# Shaping a nanobody against a gammaproteobacterial peptidase

The target is a peptidase from Gammaproteobacteria, possibly a single domain of it: MEYTDFTVPEGLEMDAEVLTNFKGIAKELGIPQEAAQKLIDLQASLETKRSAAAEQAQAEQAQQWAAQIKADKELGGENYSKTVETAVKAIEQYGSPELRSLLNETGIGNHPELVKFCHRIGKALSEDGLVMGGTQSAREMSIVDAFK

The starting nanobody, numbered straight along its chain: DVQLVESGGGLVQPGGSLRLSCAASGRTSSSYDYGWFRQAPGKEREFVVAITARGGTYDAVSLEGRFTISRDNAKNTVYLQINSLRPEDTAVYYCASGVSDWNLFLDTEGLYEYWGQGTLVTVSS

A model of the two together, with the target as the first chain:
Amino acid sequence: MEYTDFTVPEGLEMDAEVLTNFKGIAKELGIPQEAAQKLIDLQASLETKRSAAAEQAQAEQAQQWAAQIKADKELGGENYSKTVETAVKAIEQYGSPELRSLLNETGIGNHPELVKFCHRIGKALSEDGLVMGGTQSAREMSIVDAFK
Amino acid sequence: DVQLVESGGGLVQPGGSLRLSCAASGRTSSSYDYGWFRQAPGKEREFVVAITARGGTYDAVSLEGRFTISRDNAKNTVYLQINSLRPEDTAVYYCASGVSDWNLFLDTEGLYEYWGQGTLVTVSS
Repeated sequence: MEYTDFTVPEGLEMDAEVLTNFKGIAKELGIPQEAAQKLIDLQASLETKRSAAAEQAQAEQAQQWAAQIKADKELGGENYSKTVETAVKAIEQYGSPELRSLLNETGIGNHPELVKFCHRIGKALSEDGLVMGGTQSAREMSIVDAFK
Repeated sequence: DVQLVESGGGLVQPGGSLRLSCAASGRTSSSYDYGWFRQAPGKEREFVVAITARGGTYDAVSLEGRFTISRDNAKNTVYLQINSLRPEDTAVYYCASGVSDWNLFLDTEGLYEYWGQGTLVTVSS
């Protein structure tokens, strides 16, 4: 018994090795194509629920890390938004695509210690950019605006 | 290029509810994050609530969960549900959008790329 392709909702990933193993088990158990599709639909539904929970957990962690930065005596309080903006823009303007991909994959892009480090770098580069006044600095208007 | 247009503002009584809409047009994508901000008279603009491209939500702790964000990607529209309205909720409410794949600092207005013109909510006393 050979299975045709199963329908998988767009935007969900099905591990190809897992799918191959499932087909092998279903064949051994004599599960018809239509019944096997229902089992795939169940797995897709479970994966959708897991994915939604993971997205919310990530947002909640970001809130917790933001609270830590807000509590910092120098970097938080009224300075919080500027601290975060400076740190994020430093990574966006001077970090590599590979660095940003790593931060995305690891989920540590919001970490307070990374923000503090990048904030110090961003401030230092803004001071050099103001003093140097080069054409590269002109293209990065957000850094220039930070010295207003 | 993205244009954002807010609607649904108006005069409401304390304890009431209101739903604001933010219609996105232009070069829109399901990968965009959206946030709601507000600016009361004489105050700085402040964060209210945000939703990520994948549906995670992030709200201002001080607002005690009275503000709920949702999105309808098929209509490119984001909604803000405001419950238990208080006079201090009187403000111009702004919709904002941006892309943030490596960080989730959704409460920081300077990181949003596109902004609407705002819609006024007035809560009578």

The structures and binding effects described here may be plausible, but all are computed and none is measured.

## CDR2 and the middle of CDR3

What do T52->W, Y58->L and D101->Y do to the starting binder? Together they make it a much poorer predicted binder. W52 finds new packing on target Q58, A59 and N104, L58 keeps the contact with target Q63, and Y101 rests on target R100. Elsewhere, however, binder R54 loses its salt bridge to target E55, F105 leaves target I69, and D107 stops packing on target Y80. The added bulk may unsettle existing contacts, though no single mutation can be blamed.

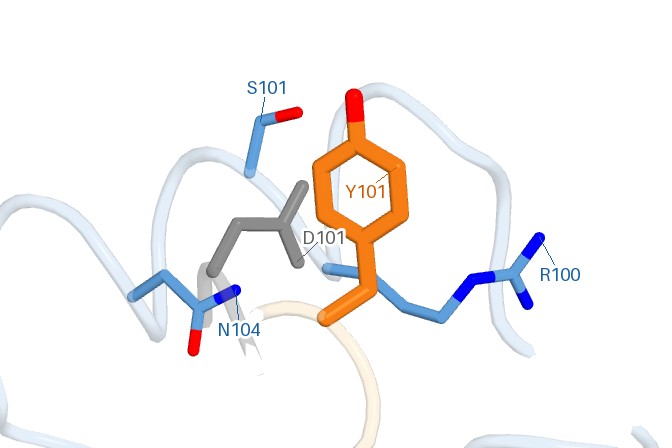
D101->Y near target R100, S101 and N104, with the old side chain gray, the new one orange and target residues blue. Only one of the repeated predictions is pictured each time, with dashes for its possible hydrogen bonds; a bond that most other predictions lack is treated as absent in the text.

How does the starting binder take V99->E, W102->Y and L104->R? The prediction is about level, so the mutations are set aside. Position 99 has no lasting target contact either way. Y102 keeps tryptophan's packing on target I91, R100 and L103, and adds N104 while losing V88 and G109. R104 gives up target A62 but forms a salt bridge with E55 and a hydrogen bond with Q58. Polar gains may offset lost nonpolar packing.

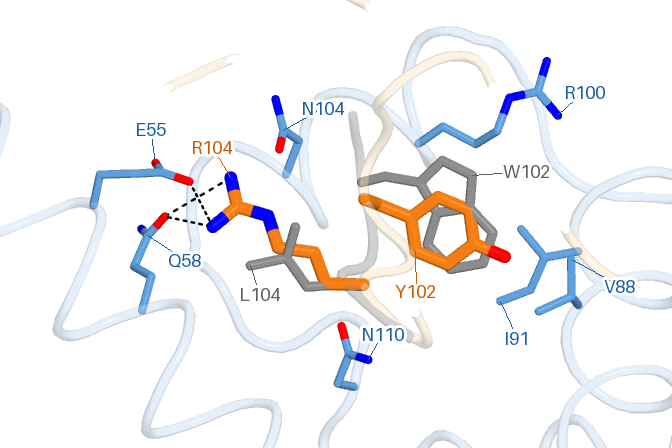
W102->Y and L104->R with target E55, Q58, V88, I91, R100, N104 and N110.

What about G56->A, L104->Y and T108->V? This variant comes out ahead in the prediction and becomes the current lead. A56 packs on target E55 and Q56, which glycine only grazed. Y104 lies against target E55, Q58 and A59, hydrogen-bonds to Q58 and keeps the backbone bond to N110. V108 swaps a hydroxyl for a methyl group and adds target Y80 to its contacts with S81, V84 and E85. Although binder F105 loses target I69, fuller packing at the mutated sites plausibly explains the gain, and the credit cannot be divided among them.

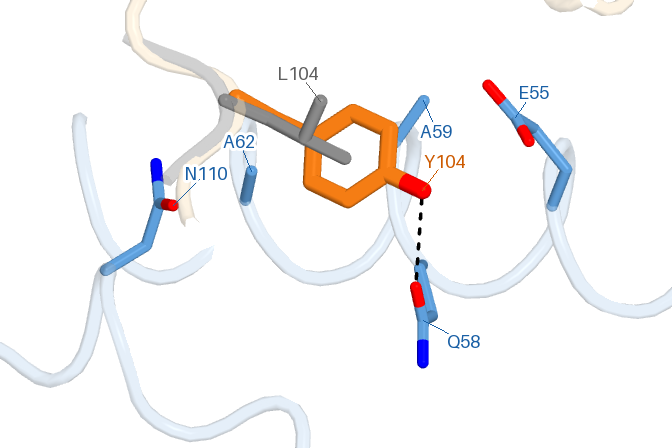
L104->Y beside target E55, Q58, A59, A62 and N110.

Can the current lead accept L106->D? The variant falls far behind in the prediction, and no reliable bound arrangement emerges. Binder L106 has no persistent target contact, so lost contacts do not explain this. The leucine may support the shape of CDR3, a role that a short, charged side chain would fill poorly.

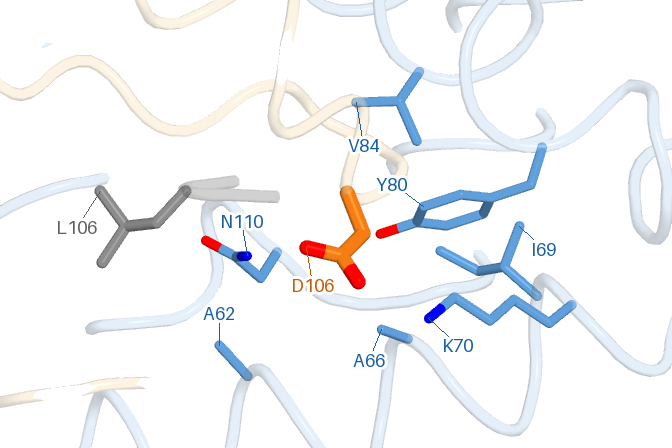
L106->D laid onto the earlier design's pose, near target A62, A66, I69, K70, Y80, V84 and N110.

What happens with T57->A, Y104->W and L111->Y? The result is a far poorer predicted binder. A57 retains the backbone hydrogen bond to target Q56. W104 keeps packing on target Q58 but loses the hydrogen bond to it, trading E55 and A59 for N104, G109 and N110. Y111 gives up leucine's packing on target E85 and V88, and binder V108 also leaves E85. A new backbone bond from binder D101 to target N104 evidently does not compensate; the larger rings may simply fit less well.

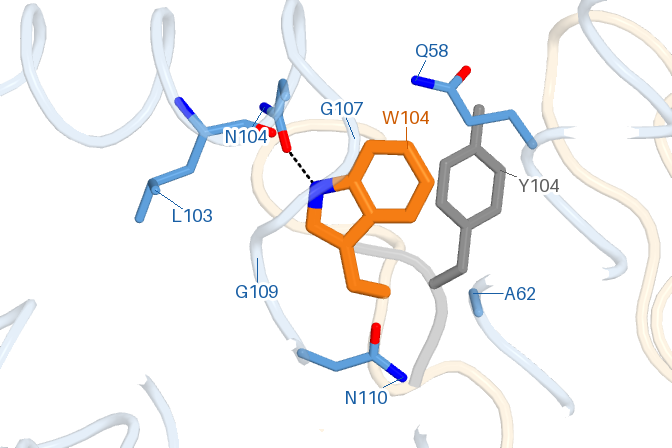
Y104->W among target Q58, A62, L103, N104, G109 and N110.

And Y104->P on its own? It comes out far behind in the prediction, and the binder shifts on the target. Proline keeps the backbone bond to target N110 and packs on G109 and N110, but the contacts with E55, Q58 and A59 disappear. Its short ring probably cannot reach that helix, and it may also constrain the loop.

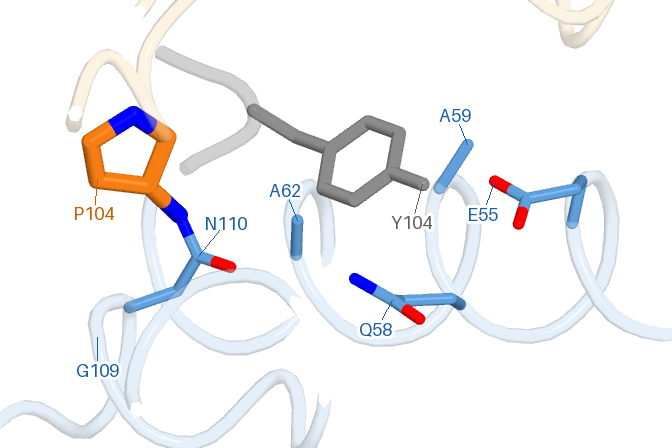
Y104->P with target E55, Q58, A59, A62, G109 and N110.

## The edges of the interface

Does A53->S matter? Predicted binding is essentially unchanged, and the current lead stays. Neither alanine nor serine makes regular contact with the target from this CDR2 position, so the added hydroxyl seems to have little to gain or disturb.

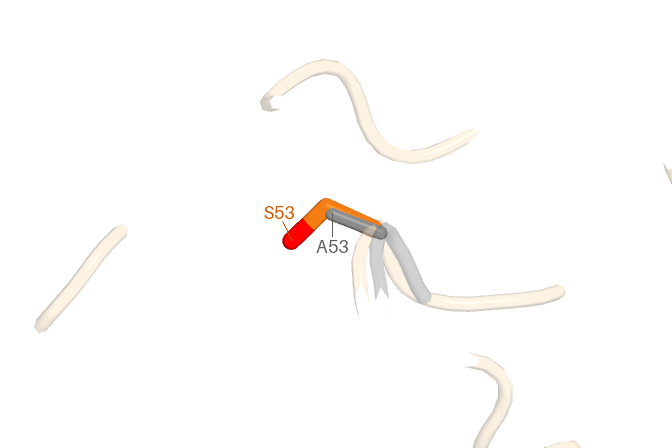
A53->S, with no target residue close enough to draw.

How does G110->D fare? It is a much poorer predicted binder, with no dependable model of the complex. Binder G110 makes a backbone hydrogen bond to target E85. Aspartate would bring a negative charge near that glutamate and restrict a backbone that glycine leaves flexible, and either effect could be responsible.

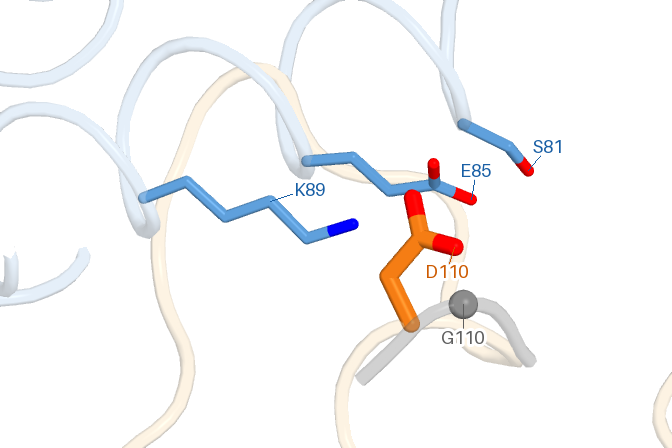
G110->D laid onto the earlier design's pose, near target S81, E85 and K89.

What does G98->R bring? A better predicted binder, which takes over as the current lead. Neither residue has a lasting target contact, so the effect is presumably indirect, perhaps through the shape of CDR3. Binder D101 gains a salt bridge to target R100, despite also nearing the like-charged E92, and binder W102 gains a backbone hydrogen bond to target N104. In exchange, W102 stops packing on R100 and binder D107 loses its hydrogen bond to target Y80.

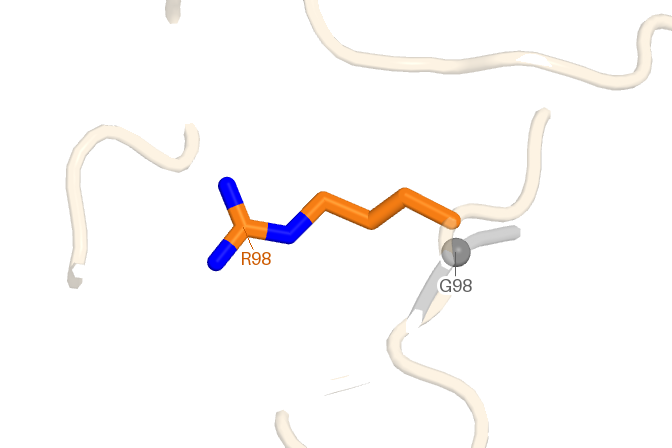
G98->R, with no target residue near enough to be shown.

What is the effect of L111->V? The variant comes out behind in the prediction. Leucine packs on target E85 and V88, whereas valine, apparently too short, holds neither. Binder D101 also loses its salt bridge to target R100, and W102 its backbone bonds to target N104 and N110. Some contacts appear, including hydrogen bonds from binder D59 to target Q63 and binder D107 to target Y80, but they do not seem to cover the loss.

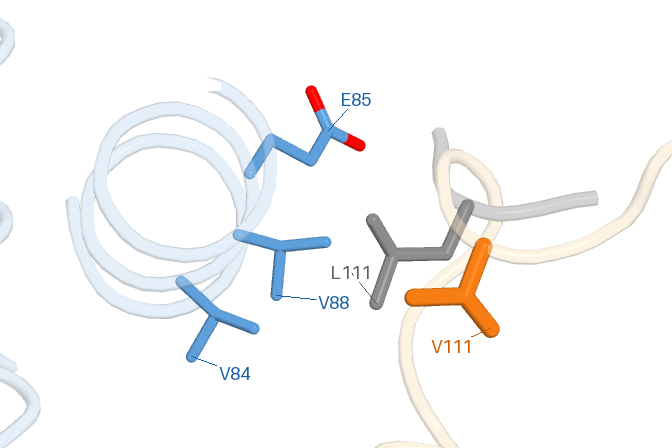
L111->V beside target V84, E85 and V88.

## The aromatic residues and their neighbours

Where do Y104->H, D107->E and L111->T leave the design? Behind the current lead in the prediction. H104 keeps its hydrogen bonds to target Q58 and N110 but loses tyrosine's contacts with E55, A59, A62 and Q63. E107 preserves the salt bridge to target K70 and packs on Y80, while T111 only brushes target V84 and V88. The bridge from binder D101 to target R100 goes too. Smaller side chains at 104 and 111 are the likelier cost, though neither is tested alone here.

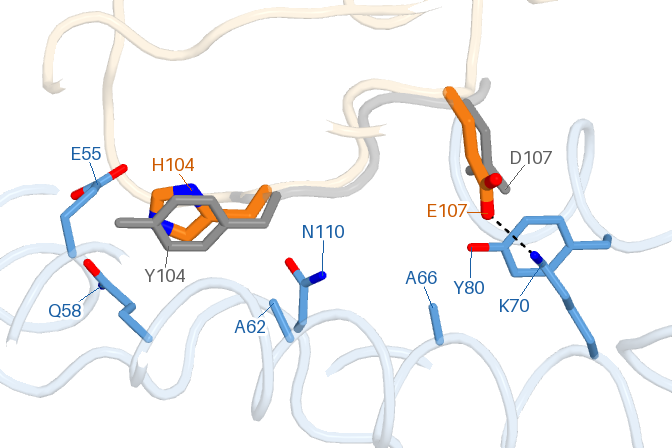
Y104->H and D107->E with target E55, Q58, A62, K70, Y80 and N110.

What follows from Y58->R, W102->S and D107->S? This is a far poorer predicted binder. R58 hydrogen-bonds to target Q63 but brings a positive charge close to target K70, just as S107 gives up the salt bridge to that lysine. S102 still touches target L103 and N104, but loses tryptophan's packing on V88, I91 and G109. Binder D101 also parts from target R100. Both nonpolar packing and charge pairing deteriorate, and either or both could account for the drop.

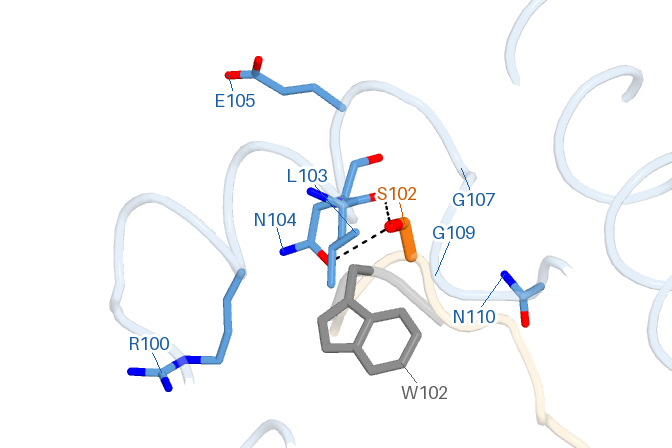
W102->S near target R100, L103, N104, G109 and N110.

How does the current lead respond to F105->P? The variant lands far behind in the prediction, and the binder changes position. In the current lead, F105 packs on target A66, I69, V84, V88, N110 and V115; proline retains only V84 and N110. Binder Y104 moves from target E55 to V88 and E92. This suggests that the phenyl ring anchors the loop in a largely hydrophobic site, although proline's rigid backbone may contribute to the loss.

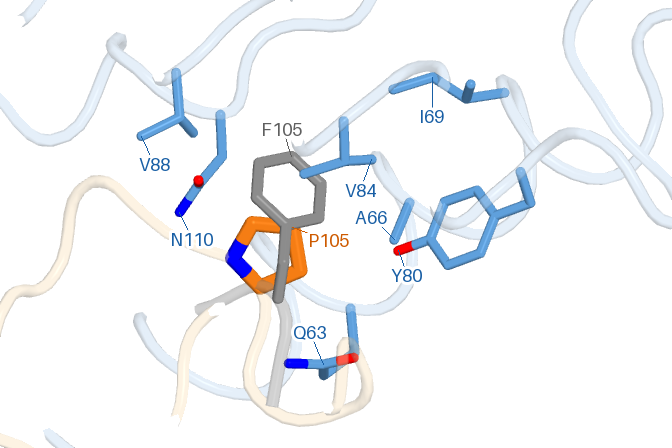
F105->P among target Q63, A66, I69, Y80, V84, V88 and N110.

## Along both binding loops

What does V99->R change? Very little in the prediction, and it is not carried forward. Like valine, and like the glutamate tried earlier, arginine makes no lasting target contact. This binder position appears to tolerate either charge.

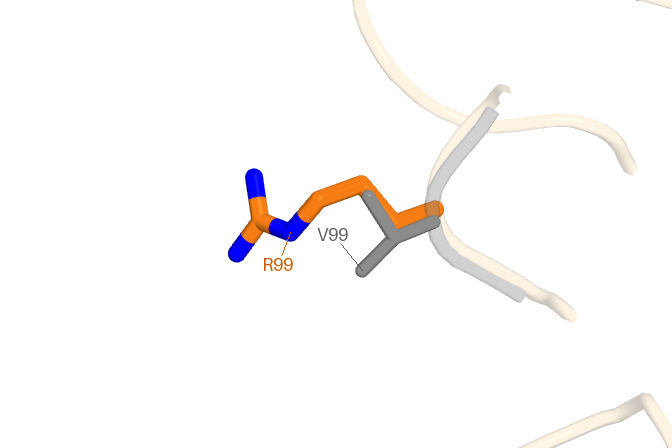
V99->R, with no target residue within drawing distance.

How do T52->L, T57->G and L111->I perform together? They give a poorer predicted binder. L52 cannot make threonine's hydrogen bond to target E55 and merely skims A59. G57 loses the backbone bond to target Q56, and neighbouring binder A56 comes away from E55 and Q56. I111 misses target E85 and V88, suggesting that leucine's shape matters as well as its hydrophobicity. CDR2 and CDR3 both lose contacts, so the cause may be shared.

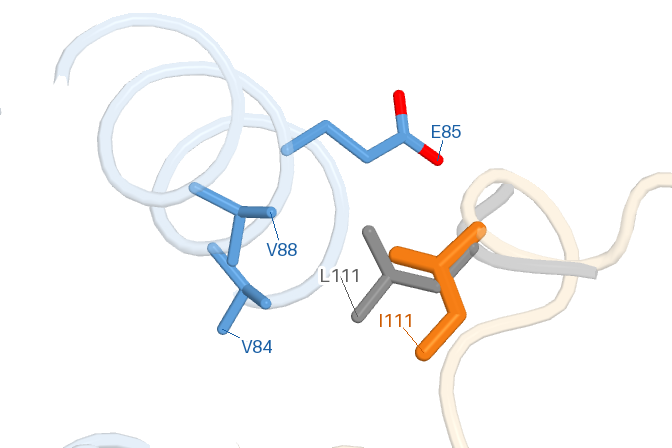
L111->I next to target V84, E85 and V88.

What comes of N103->M, Y104->R and F105->Y? The variant comes out behind in the prediction. M103 packs on target V88, which asparagine hardly reached. R104 hydrogen-bonds to target Q58 and N104 but loses tyrosine's packing along the helix, and the salt bridge to E55 seen with the earlier R104 does not form. Y105 gains target Y80 and a hydrogen bond to the N110 backbone while leaving I69 and V88. The new polar contacts may not repay the lost packing and the loss of the bridge from binder D101 to target R100.

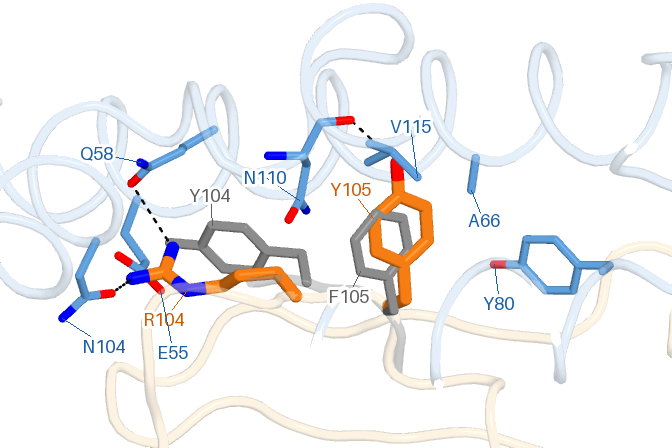
F105->Y and Y104->R with target E55, Q58, A66, Y80, N104, N110 and V115.

Is L106->M any different from the current lead? Yes, it is a poorer predicted binder. Leucine only grazes target Q63, and methionine has no regular contact. The larger changes lie elsewhere: binder D101 loses its bridge to target R100, and W102 loses its backbone bonds to target N104 and N110 while regaining packing on R100. As with aspartate here, the result suggests that L106 helps hold the loop in shape.

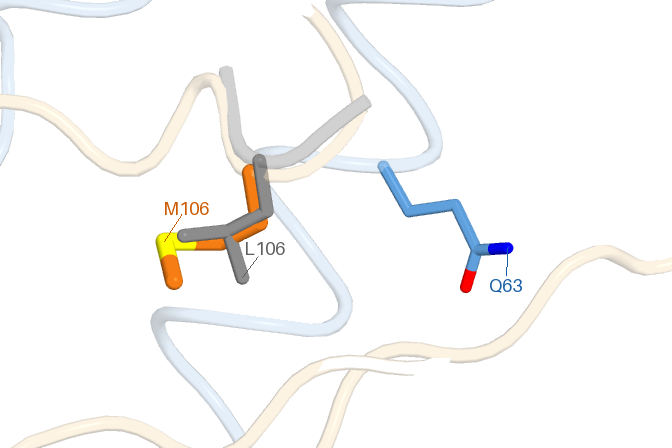
L106->M near target Q63.

## The resulting interface

The best design carries G56->A, G98->R, L104->Y and T108->V. It is a better predicted binder than the start, with a confidently modelled interface: DVQLVESGGGLVQPGGSLRLSCAASGRTSSSYDYGWFRQAPGKEREFVVAITARGATYDAVSLEGRFTISRDNAKNTVYLQINSLRPEDTAVYYCASRVSDWNYFLDVEGLYEYWGQGTLVTVSS

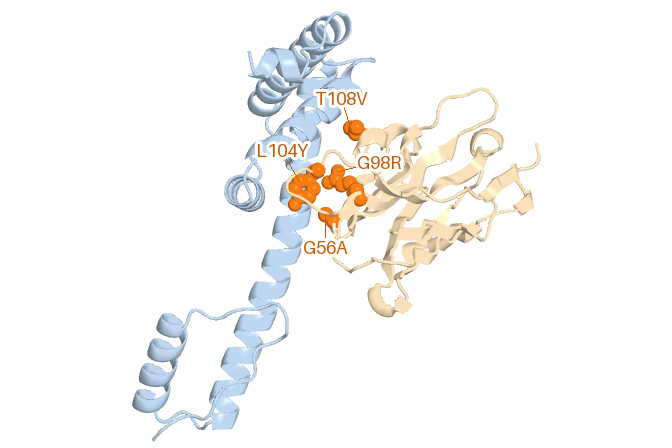
The whole final complex, with the target pale blue, the binder pale orange and side chains that differ from the start as orange spheres.

What does this target want from a binder? The predictions favor aromatic side chains in the middle of CDR3, packed against the target's helices. Binder W102 covers target V88, I91 and L103, and F105 fills the site around I69, V84 and V115. Y104 combines packing with hydrogen bonds along the helix carrying target E55 and Q58. Around these, the favored design has nonpolar V108 and L111 against the stretch from target Y80 to V88, and acidic D101 and D107 paired with target R100 and K70. In CDR2, T52 and the T57 backbone hydrogen-bond to target E55 and Q56, while R54 and A56 pack on that helix and Y58 rests on Q63.

The predictions also favor R98, L106 and G110, probably in part for their effect on loop shape, while binder positions 53 and 99 tolerate the changes tried. They argue against proline at 104 or 105, aspartate at 106 or 110, and replacing the leucine at 106 or 111 even with a similar residue. Shrinking W102 to serine and removing the charge at 107 also look risky, though those were tested only in combination.